# Side-chain swaps in a minibinder against a DUF1292 protein

The target was a DUF1292 domain-containing protein from Bacillota.

Target sequence: MTERITLLDEMGNKVEFQVLATFGLDDSEYAALLPVNDLKSSTYLLRIEYDDDGGIILVGIDNDEELKDVIEAYEEIQKERLQ

Starting binder sequence: QRFILDWDSLSESVPIILPVLIRYLRRVIESGNDEAVRKLYPVALRMYRYAKEEDKEAVRELIERIESYLRSQ

Folding the sequences together gives this model.
Amino acid sequence: MTERITLLDEMGNKVEFQVLATFGLDDSEYAALLPVNDLKSSTYLLRIEYDDDGGIILVGIDNDEELKDVIEAYEEIQKERLQ
Amino acid sequence: QRFILDWDSLSESVPIILPVLIRYLRRVIESGNDEAVRKLYPVALRMYRYAKEEDKEAVRELIERIESYLRSQ
């Protein structure tokens, strides 16, 4: 079973990702995604936001400190799965 | 960079994001946005069909809340 989602980019193009994890950190939620067309690419770490018009939006993390914390959280999840 | 979830492409193979979907549905119901709630009703029914046993009760509760909300119109 492949856990995949289809997202729309800013141009409206469909982009398919494998969902590696979803997790919370502080008061925010995040997803770790891997593009299906390039499984050797870097993992995308995105913040999950909710749009007032009924959408779920995944956005890049621009704050370096937030990104560092999110990377550490994701690595801990991976470590727990290997133990 | 910014992506939007494509609701039309949801499939039976996406149980890992169900907790996110459930939280989103709750927010929409509480928002009082009639159009959004109506759009999500068939999505909620589809979620129930594909939900794992441990998640079905939570999804069924949301379906009942949506139905109650829509009846109160």
């Amino acid at each position: 079973m492949t856990e995949r989602i289809t997202l729309l980019d800013e141009m409206g193009n469909k982009v398919e990702f494998q969902v590696l994890a979803t997790f919370g950190l502080d008061d925010s939620e995040y997803a770790a995604l891997l593009p299906v067309n390039d499984l050797k690419s870097s993992t995308y770490l995105l913040r999950i936001e909710y749009d007032d018009d009924g959408g779920i939006i995944l956005v890049g993390i621009d704050n370096d400190e937030e990104l560092k914390d999110v990377i550490e959280a994701y690595e801990e999840i991976q470590k727990e799965r290997l133990q | 960079q910014r992506f939007i979830l494509d609701w039309d492409s949801l499939s039976e193979s996406v149980p890992i994001i169900l907790p996110v979907l459930i939280r989103y549905l709750r927010r929409v119901i509480e928002s009082g946005n009639d159009e959004a709630v109506r759009k999500l009703y068939p999505v909620a029914l589809r979620m129930y069909r594909y939900a794992k046993e441990e998640d079905k009760e939570a999804v069924r509760e949301l379906i009942e809340r949506i139905e109650s909300y829509l009846r109160s119109q």

All structures and binding effects described here were predicted by computation, and none was measured.

## The paired strand and the first helix

The first mutant, I4R+S13A, changed binder I4, whose backbone hydrogen-bonded to target L8, and binder S13, which grazed target E3. Its predicted recognition of the target equalled that of the starting design, which remained the incumbent. R4 kept the backbone bond, formed a salt bridge with target D51 and lay against target I57, while A13 brushed target I5. An exposed salt bridge may have done little more than repay the cost of shedding water.

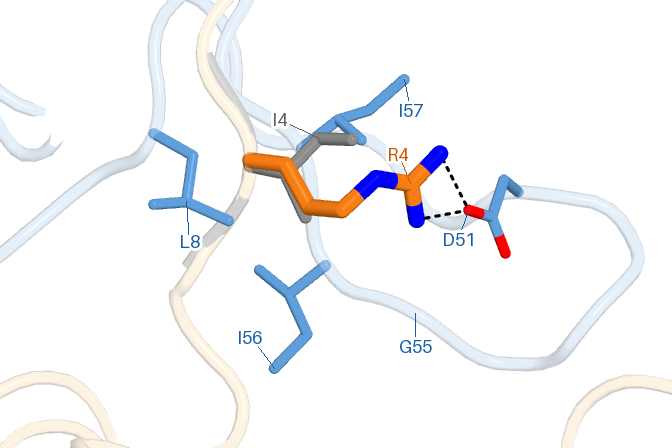
The I4R swap near target L8, D51 and I57, with the old side chain gray, the new one orange and target residues blue. The close-ups each come from a single predicted structure, whose polar contacts are dashed; the description keeps to bonds found in a majority of the models.

S13L+I17S altered two helix residues that lightly touched target E3 and T22, respectively. Binding was predicted to be far looser than the incumbent's. The mutant could not be placed reliably on the target, so no contacts explained the loss.

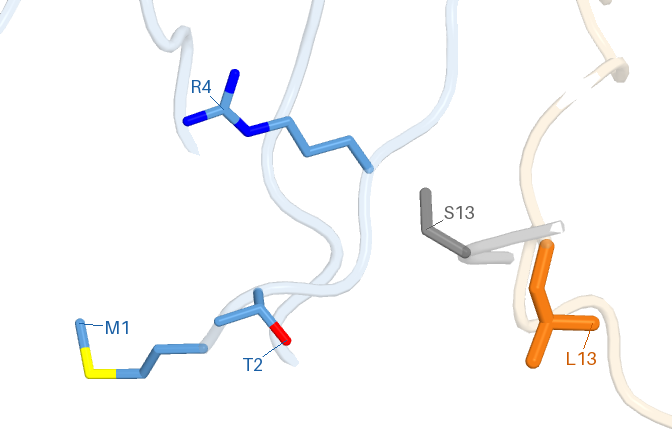
The S13L swap with target M1, T2 and R4.

I16L+I17K replaced binder I16, which rested on target E3 and V19, and its neighbour at the edge of target T22. The mutant was expected to fall short of the incumbent in binding. No dependable arrangement emerged. Both polar replacements of I17 had now accompanied losses, suggesting a hydrophobic preference, although neither was tested alone.

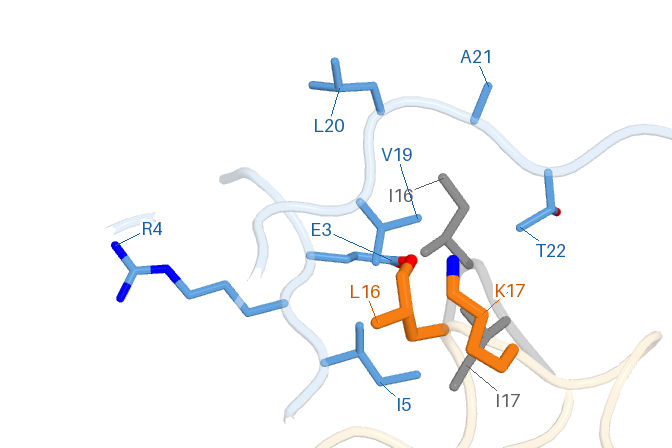
I16L+I17K with target E3, I5, V19 and T22.

R2A+I16V shortened binder R2, which lay against target E10, I57 and V59, and binder I16, on target E3 and V19. Predicted recognition improved greatly, and this mutant became the incumbent. The binder shifted, with A2 making a backbone hydrogen bond to target E10 and V16 adding target I5 to its partners. Binder L21, R23 and Y24 gained contacts with target Y50, T22 and E29, respectively. The smaller side chains may together have let the helix settle more favourably.

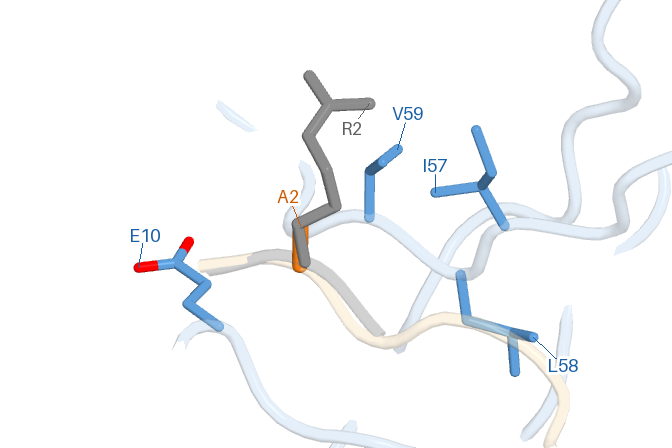
The R2A swap with target E10, I57 and V59.

In A2V+R46K, the outgoing alanine had a backbone bond to target E10, and the arginine skimmed target D53, G54 and G55. Modelled binding was probably indistinguishable from the incumbent's, and neither swap was kept. V2 retained the bond and added packing against target E10 and V59, while K46 remained peripheral. The extra packing apparently counted for little.

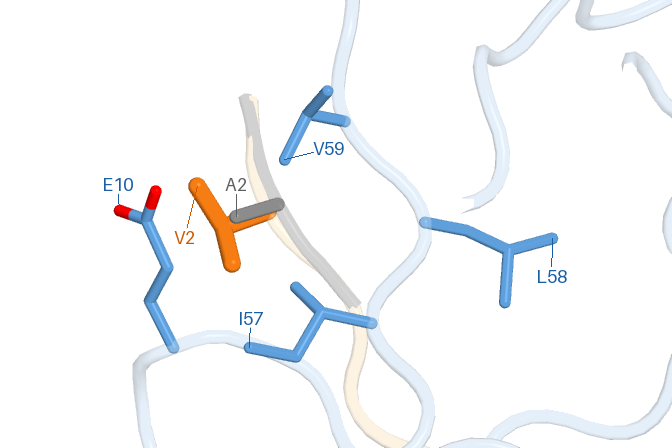
The A2V swap beside target E10 and V59.

F3Q+R27D changed binder F3, which nestled among target L7, D9, F17, Y44 and L46 and paired with the backbone of target L58. It also changed binder R27, which contacted target G24, D26 and E29. Given these swaps, binding was expected to fall far short of the incumbent's. No reliable complex was obtained. Plausibly, glutamine suited the hydrophobic pocket poorly, and aspartate turned the salt bridge with target E29 into a repulsion.

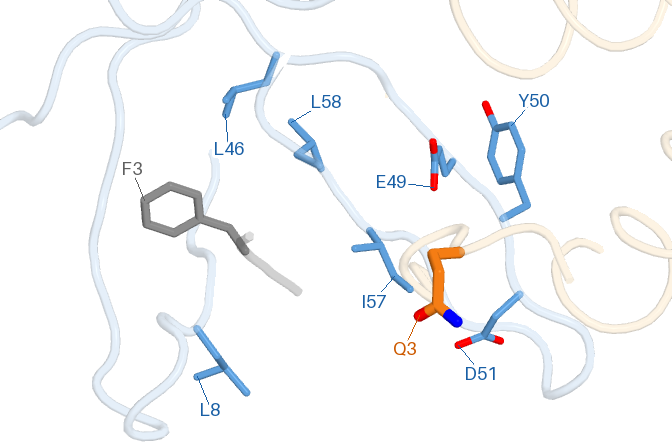
F3Q laid onto the earlier design's pose, with target L8, L46, I57 and L58.

I4R+V20I revisited binder I4, paired with target L8, and enlarged binder V20, which sat on target T22 and E29. Computed recognition was much poorer than in the incumbent. R4 again bridged to target D51, but I20 met target I48 in a shifted complex, and binder L21 and R23 lost their links to target Y50 and T22. Since I4R had been tolerated in another background, suspicion fell on the bulkier I20, without proof.

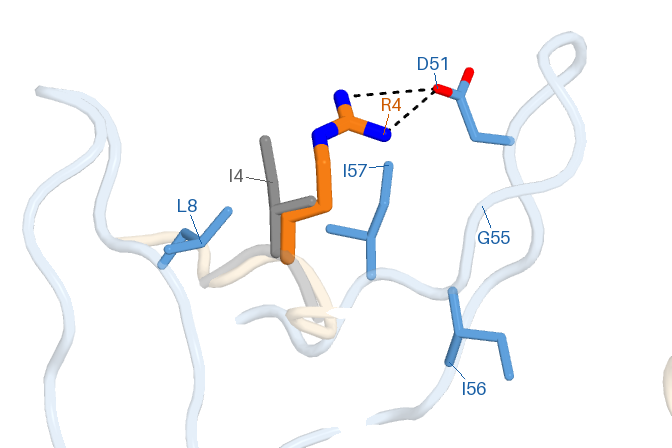
The I4R swap with target L8, D51 and I57.

## The loop and its flanking contacts

D6N+V16Y altered binder D6, which bonded to the backbone of target T6, touched target L8 and formed a salt bridge with target K14. Binder V16 had rested on target E3, I5 and V19. The prediction was for much looser binding than the incumbent's. The binder moved, leaving N6 against only target L8 and Y16 against target R4. Either the lost charge or the large ring could have unseated it.

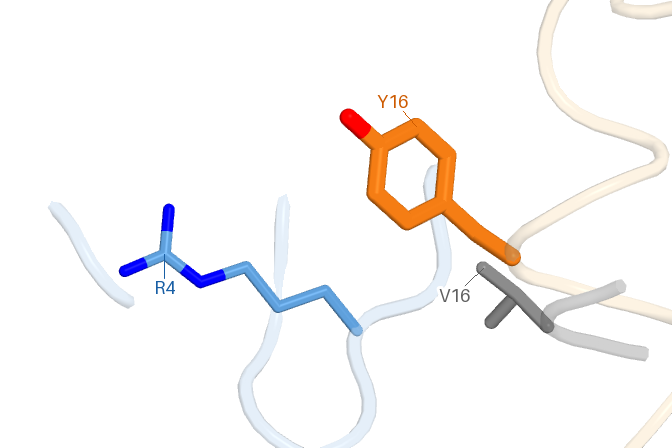
V16Y beside target R4, with the old binder laid onto the new pose.

W7T+L21M replaced binder residues lying on target I56 and Y50, respectively. This mutant was expected to bind far less well than the incumbent. T7 made no lasting contact, M21 reached both target residues, and binder R23 and R27 lost hydrogen bonds to target T22 and D26. A flexible methionine was perhaps a poor substitute for tryptophan's broad, rigid face over target I56.

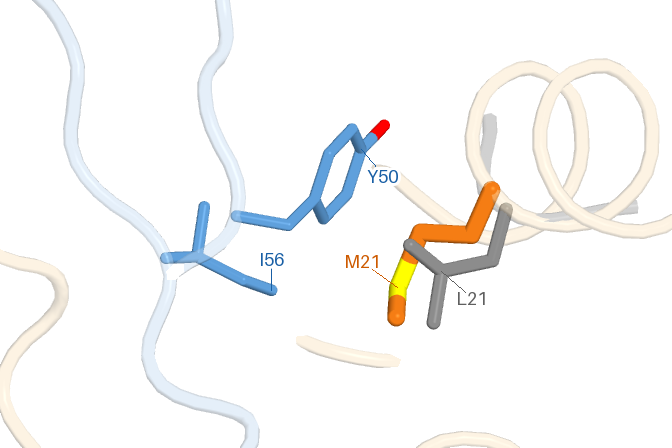
The L21M swap with target Y50 and I56.

F3I+S9K changed the binder phenylalanine in the pocket around target L7, F17, Y44 and L46, and a loop serine that grazed target T6. Predicted recognition fell far below the incumbent's, and the binding geometry was uncertain. Alongside F3Q, this suggested that the pocket needed an aromatic ring's size and shape, although both mutants carried a second swap.

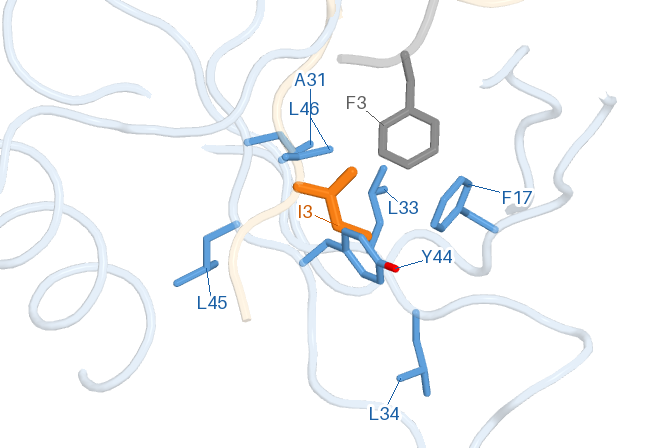
F3I laid onto the earlier design's pose, with target F17, Y44 and L46.

## The surface around target Y50 and I56

Y24I+V43W replaced binder Y24, on target E29 and Y50, and binder V43, which reached from the second helix to target Y50, G54 and I56. Binding was computed to be much looser than the incumbent's. I24 kept both partners, but W43 lay on target G55 and I56, while binder W7 and L21 lost target I56 and Y50. The added tryptophan may have crowded out its neighbours.

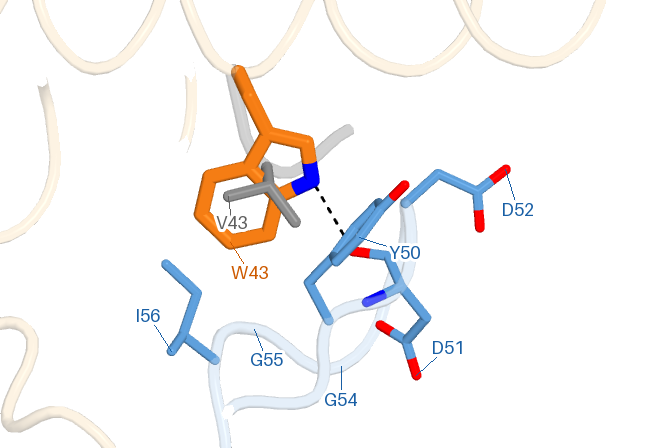
The V43W swap with target Y50, G54, G55 and I56.

S9N+R23T altered binder S9, at the margin of target T6, and binder R23, which hydrogen-bonded to target T22 and formed a salt bridge with target E29. The mutant was expected to trail the incumbent widely in binding. N9 only brushed target T6 and K14, and T23 met target Y50 as the binder shifted. Binder V20 and Y24 also left target E29, so the long arginine had perhaps held the helix in register.

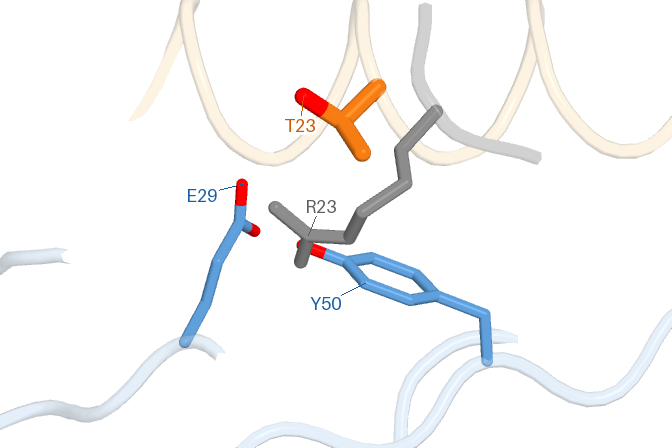
R23T near target E29 and Y50, with the old binder laid onto the new pose.

L5H+D8N changed binder L5, which both paired with and leaned on target I56, and binder D8, which had no stable partner. Modelled recognition was far poorer than in the incumbent. Yet H5 kept those contacts and added target I5 and L7, while N8 stayed free. The contacts did not explain the loss, though burying a polar ring among aliphatic side chains may have been costly.

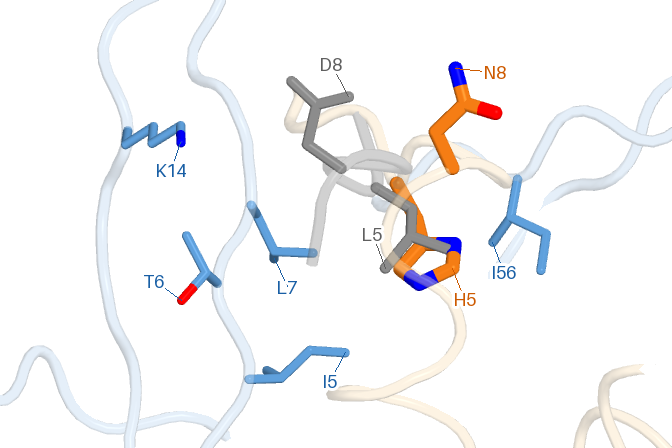
L5H+D8N with target I5, L7, K14 and I56.

A2V+L40F enlarged binder A2, bonded to target E10, and binder L40, which rested on target Y50. Predicted binding was much looser than the incumbent's. V2 behaved as before and F40 stayed on target Y50, but binder V16 and P42 lost target I5 and G54. As A2V had earlier been tolerated, crowding by the phenylalanine was the likelier cause.

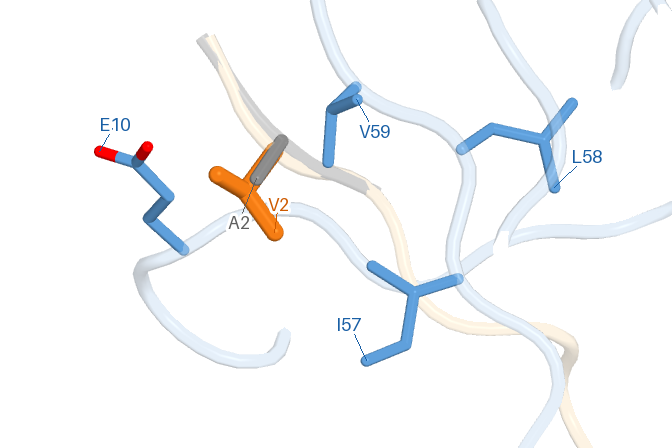
The A2V swap with target E10, I57 and V59.

## The acidic loops and neighbouring sites

R27K+P42A replaced binder R27, which touched target G24, bonded to the backbone of target D26 and bridged to target E29. Binder P42 had sat on target G54. Given these swaps, the mutant was expected to surpass the incumbent in binding, and it took its place. K27 kept the salt bridge and bonded to the backbones of target D26 and S28, while A42 skimmed target D52 and G54. Lysine may have fitted this loop better, though removing a helical proline could also have helped.

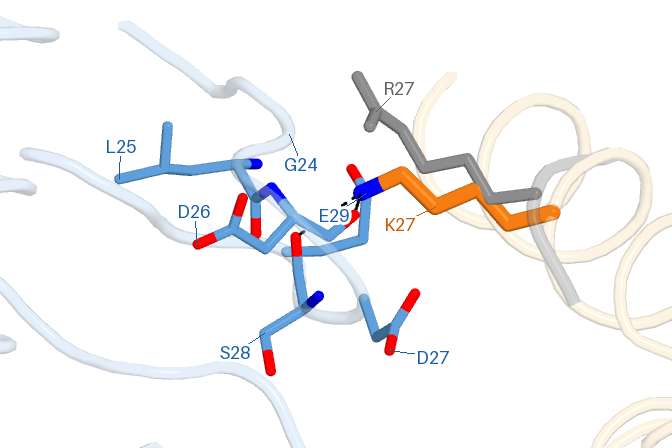
The R27K swap with target G24, D26, S28 and E29.

D6Y+L21F put aromatic rings in place of binder D6, which engaged target T6, L7, L8 and K14, and binder L21, on target Y50. Predicted recognition was much poorer than in the incumbent. F21 stayed on target Y50, but Y6 lost both the backbone bond to target T6 and the salt bridge to target K14. The same two links had vanished with D6N, implicating the aspartate without isolating it.

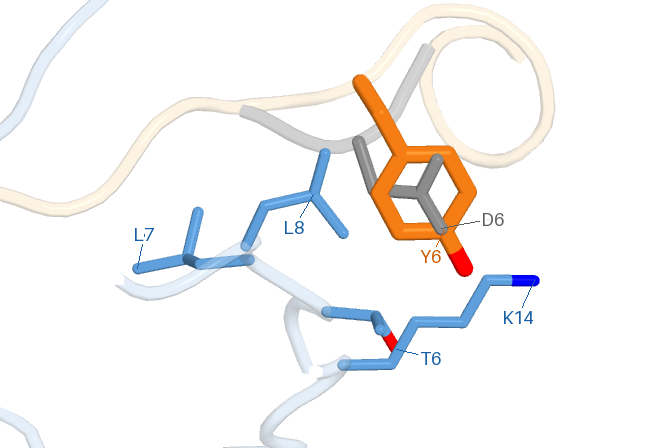
The D6Y swap with target T6, L7, L8 and K14.

P19R+S31R changed two first-helix residues that had no persistent contact with the target. Binding was predicted to be tighter than the incumbent's, and both swaps were carried forward. R19 formed a salt bridge with target E3, while R31 bridged to target D27 and bonded to the backbone of target D26. The long cationic side chains apparently reached acidic groups that the old residues could not.

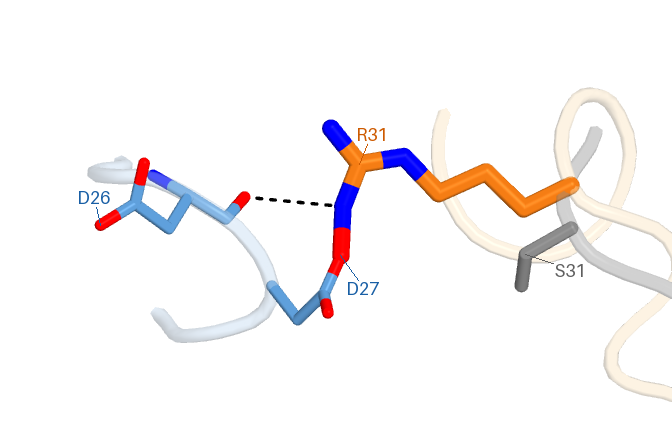
The S31R swap with target D26 and D27.

Y24H+V43A shrank binder Y24, on target E29 and Y50, and binder V43, on target Y50, G54 and I56. The mutant was expected to bind about as well as the incumbent, which was retained. H24 kept its packing and added hydrogen bonds to target Y50 and the backbone of target D27, whereas A43 lost target Y50. Gain and loss may have cancelled.

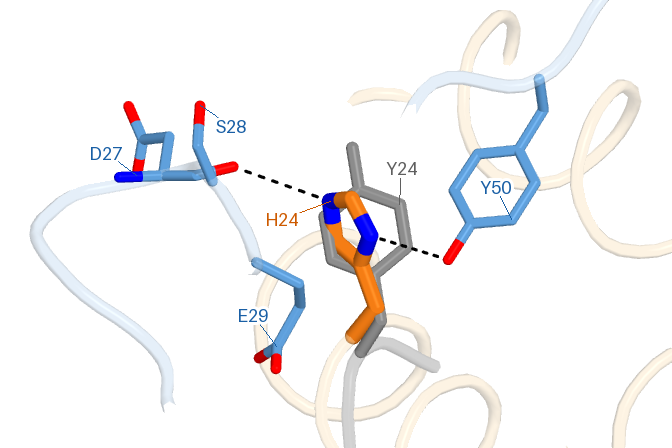
The Y24H swap with target D27, E29 and Y50.

V43M+R46E changed the same valine together with binder R46, which lay on target G54. Computed recognition was far poorer than in the incumbent. M43 touched target G54 and I56 but not Y50, E46 had no steady partner, and binder W7 lost target I56. Methionine may have crowded W7, as tryptophan seemed to, and glutamate may have been repelled by target D51, D52 and D53.

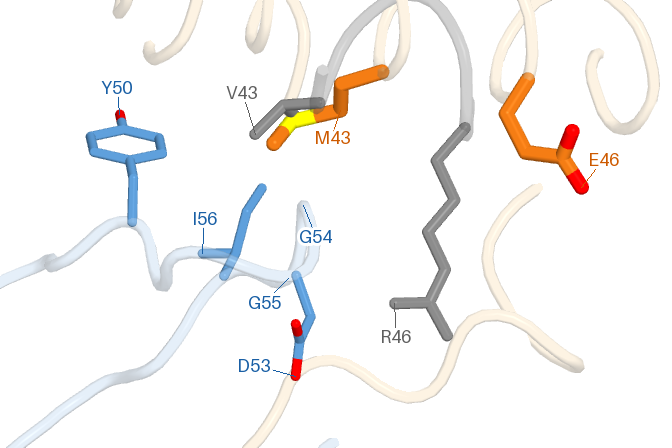
V43M+R46E with target Y50, D53, G54 and I56.

## The interface as a whole

The best design carried R2A+I16V+P19R+R27K+S31R+P42A. Its interface was modelled with confidence, and it was predicted to bind far better than the starting design.

Final binder sequence: QAFILDWDSLSESVPVILRVLIRYLRKVIERGNDEAVRKLYAVALRMYRYAKEEDKEAVRELIERIESYLRSQ

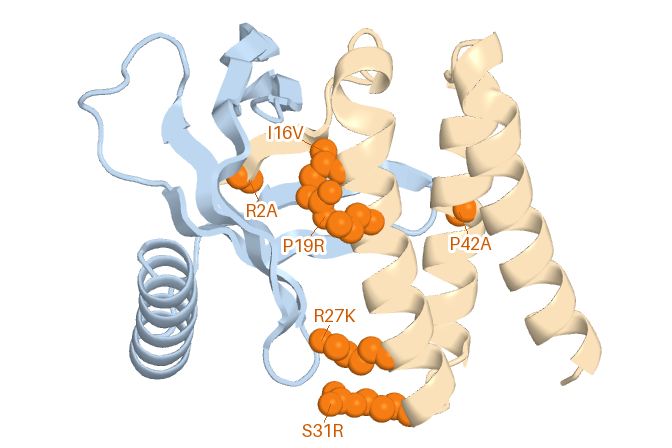
The final complex, with the target pale blue, the binder pale orange and side chains that differ from the start as orange spheres.

Because swaps came in pairs, preferences at single positions remained inferences. The predictions favoured a binder strand paired with the backbones of target L8, I56, L58 and G60. They called for a small residue at binder position 2, phenylalanine at 3 for the hydrophobic pocket and leucine at 5, followed by aspartate at 6 for target T6 and K14 and tryptophan at 7 over target I56.

On the helices, they favoured compact hydrophobic residues at binder positions 16, 17 and 20, leucines at 21 and 40 against target Y50, tyrosine or histidine at 24, and nothing larger than valine at 43. Long cationic side chains at binder positions 19, 23, 27 and 31 complemented target E3, E29 and D27. The changes to avoid, by these predictions, were replacing binder F3 or D6, putting polar residues at 5, 7 or 17, adding bulk at 16, 20, 21, 40 or 43, and placing acidic side chains opposite the target's acidic loops.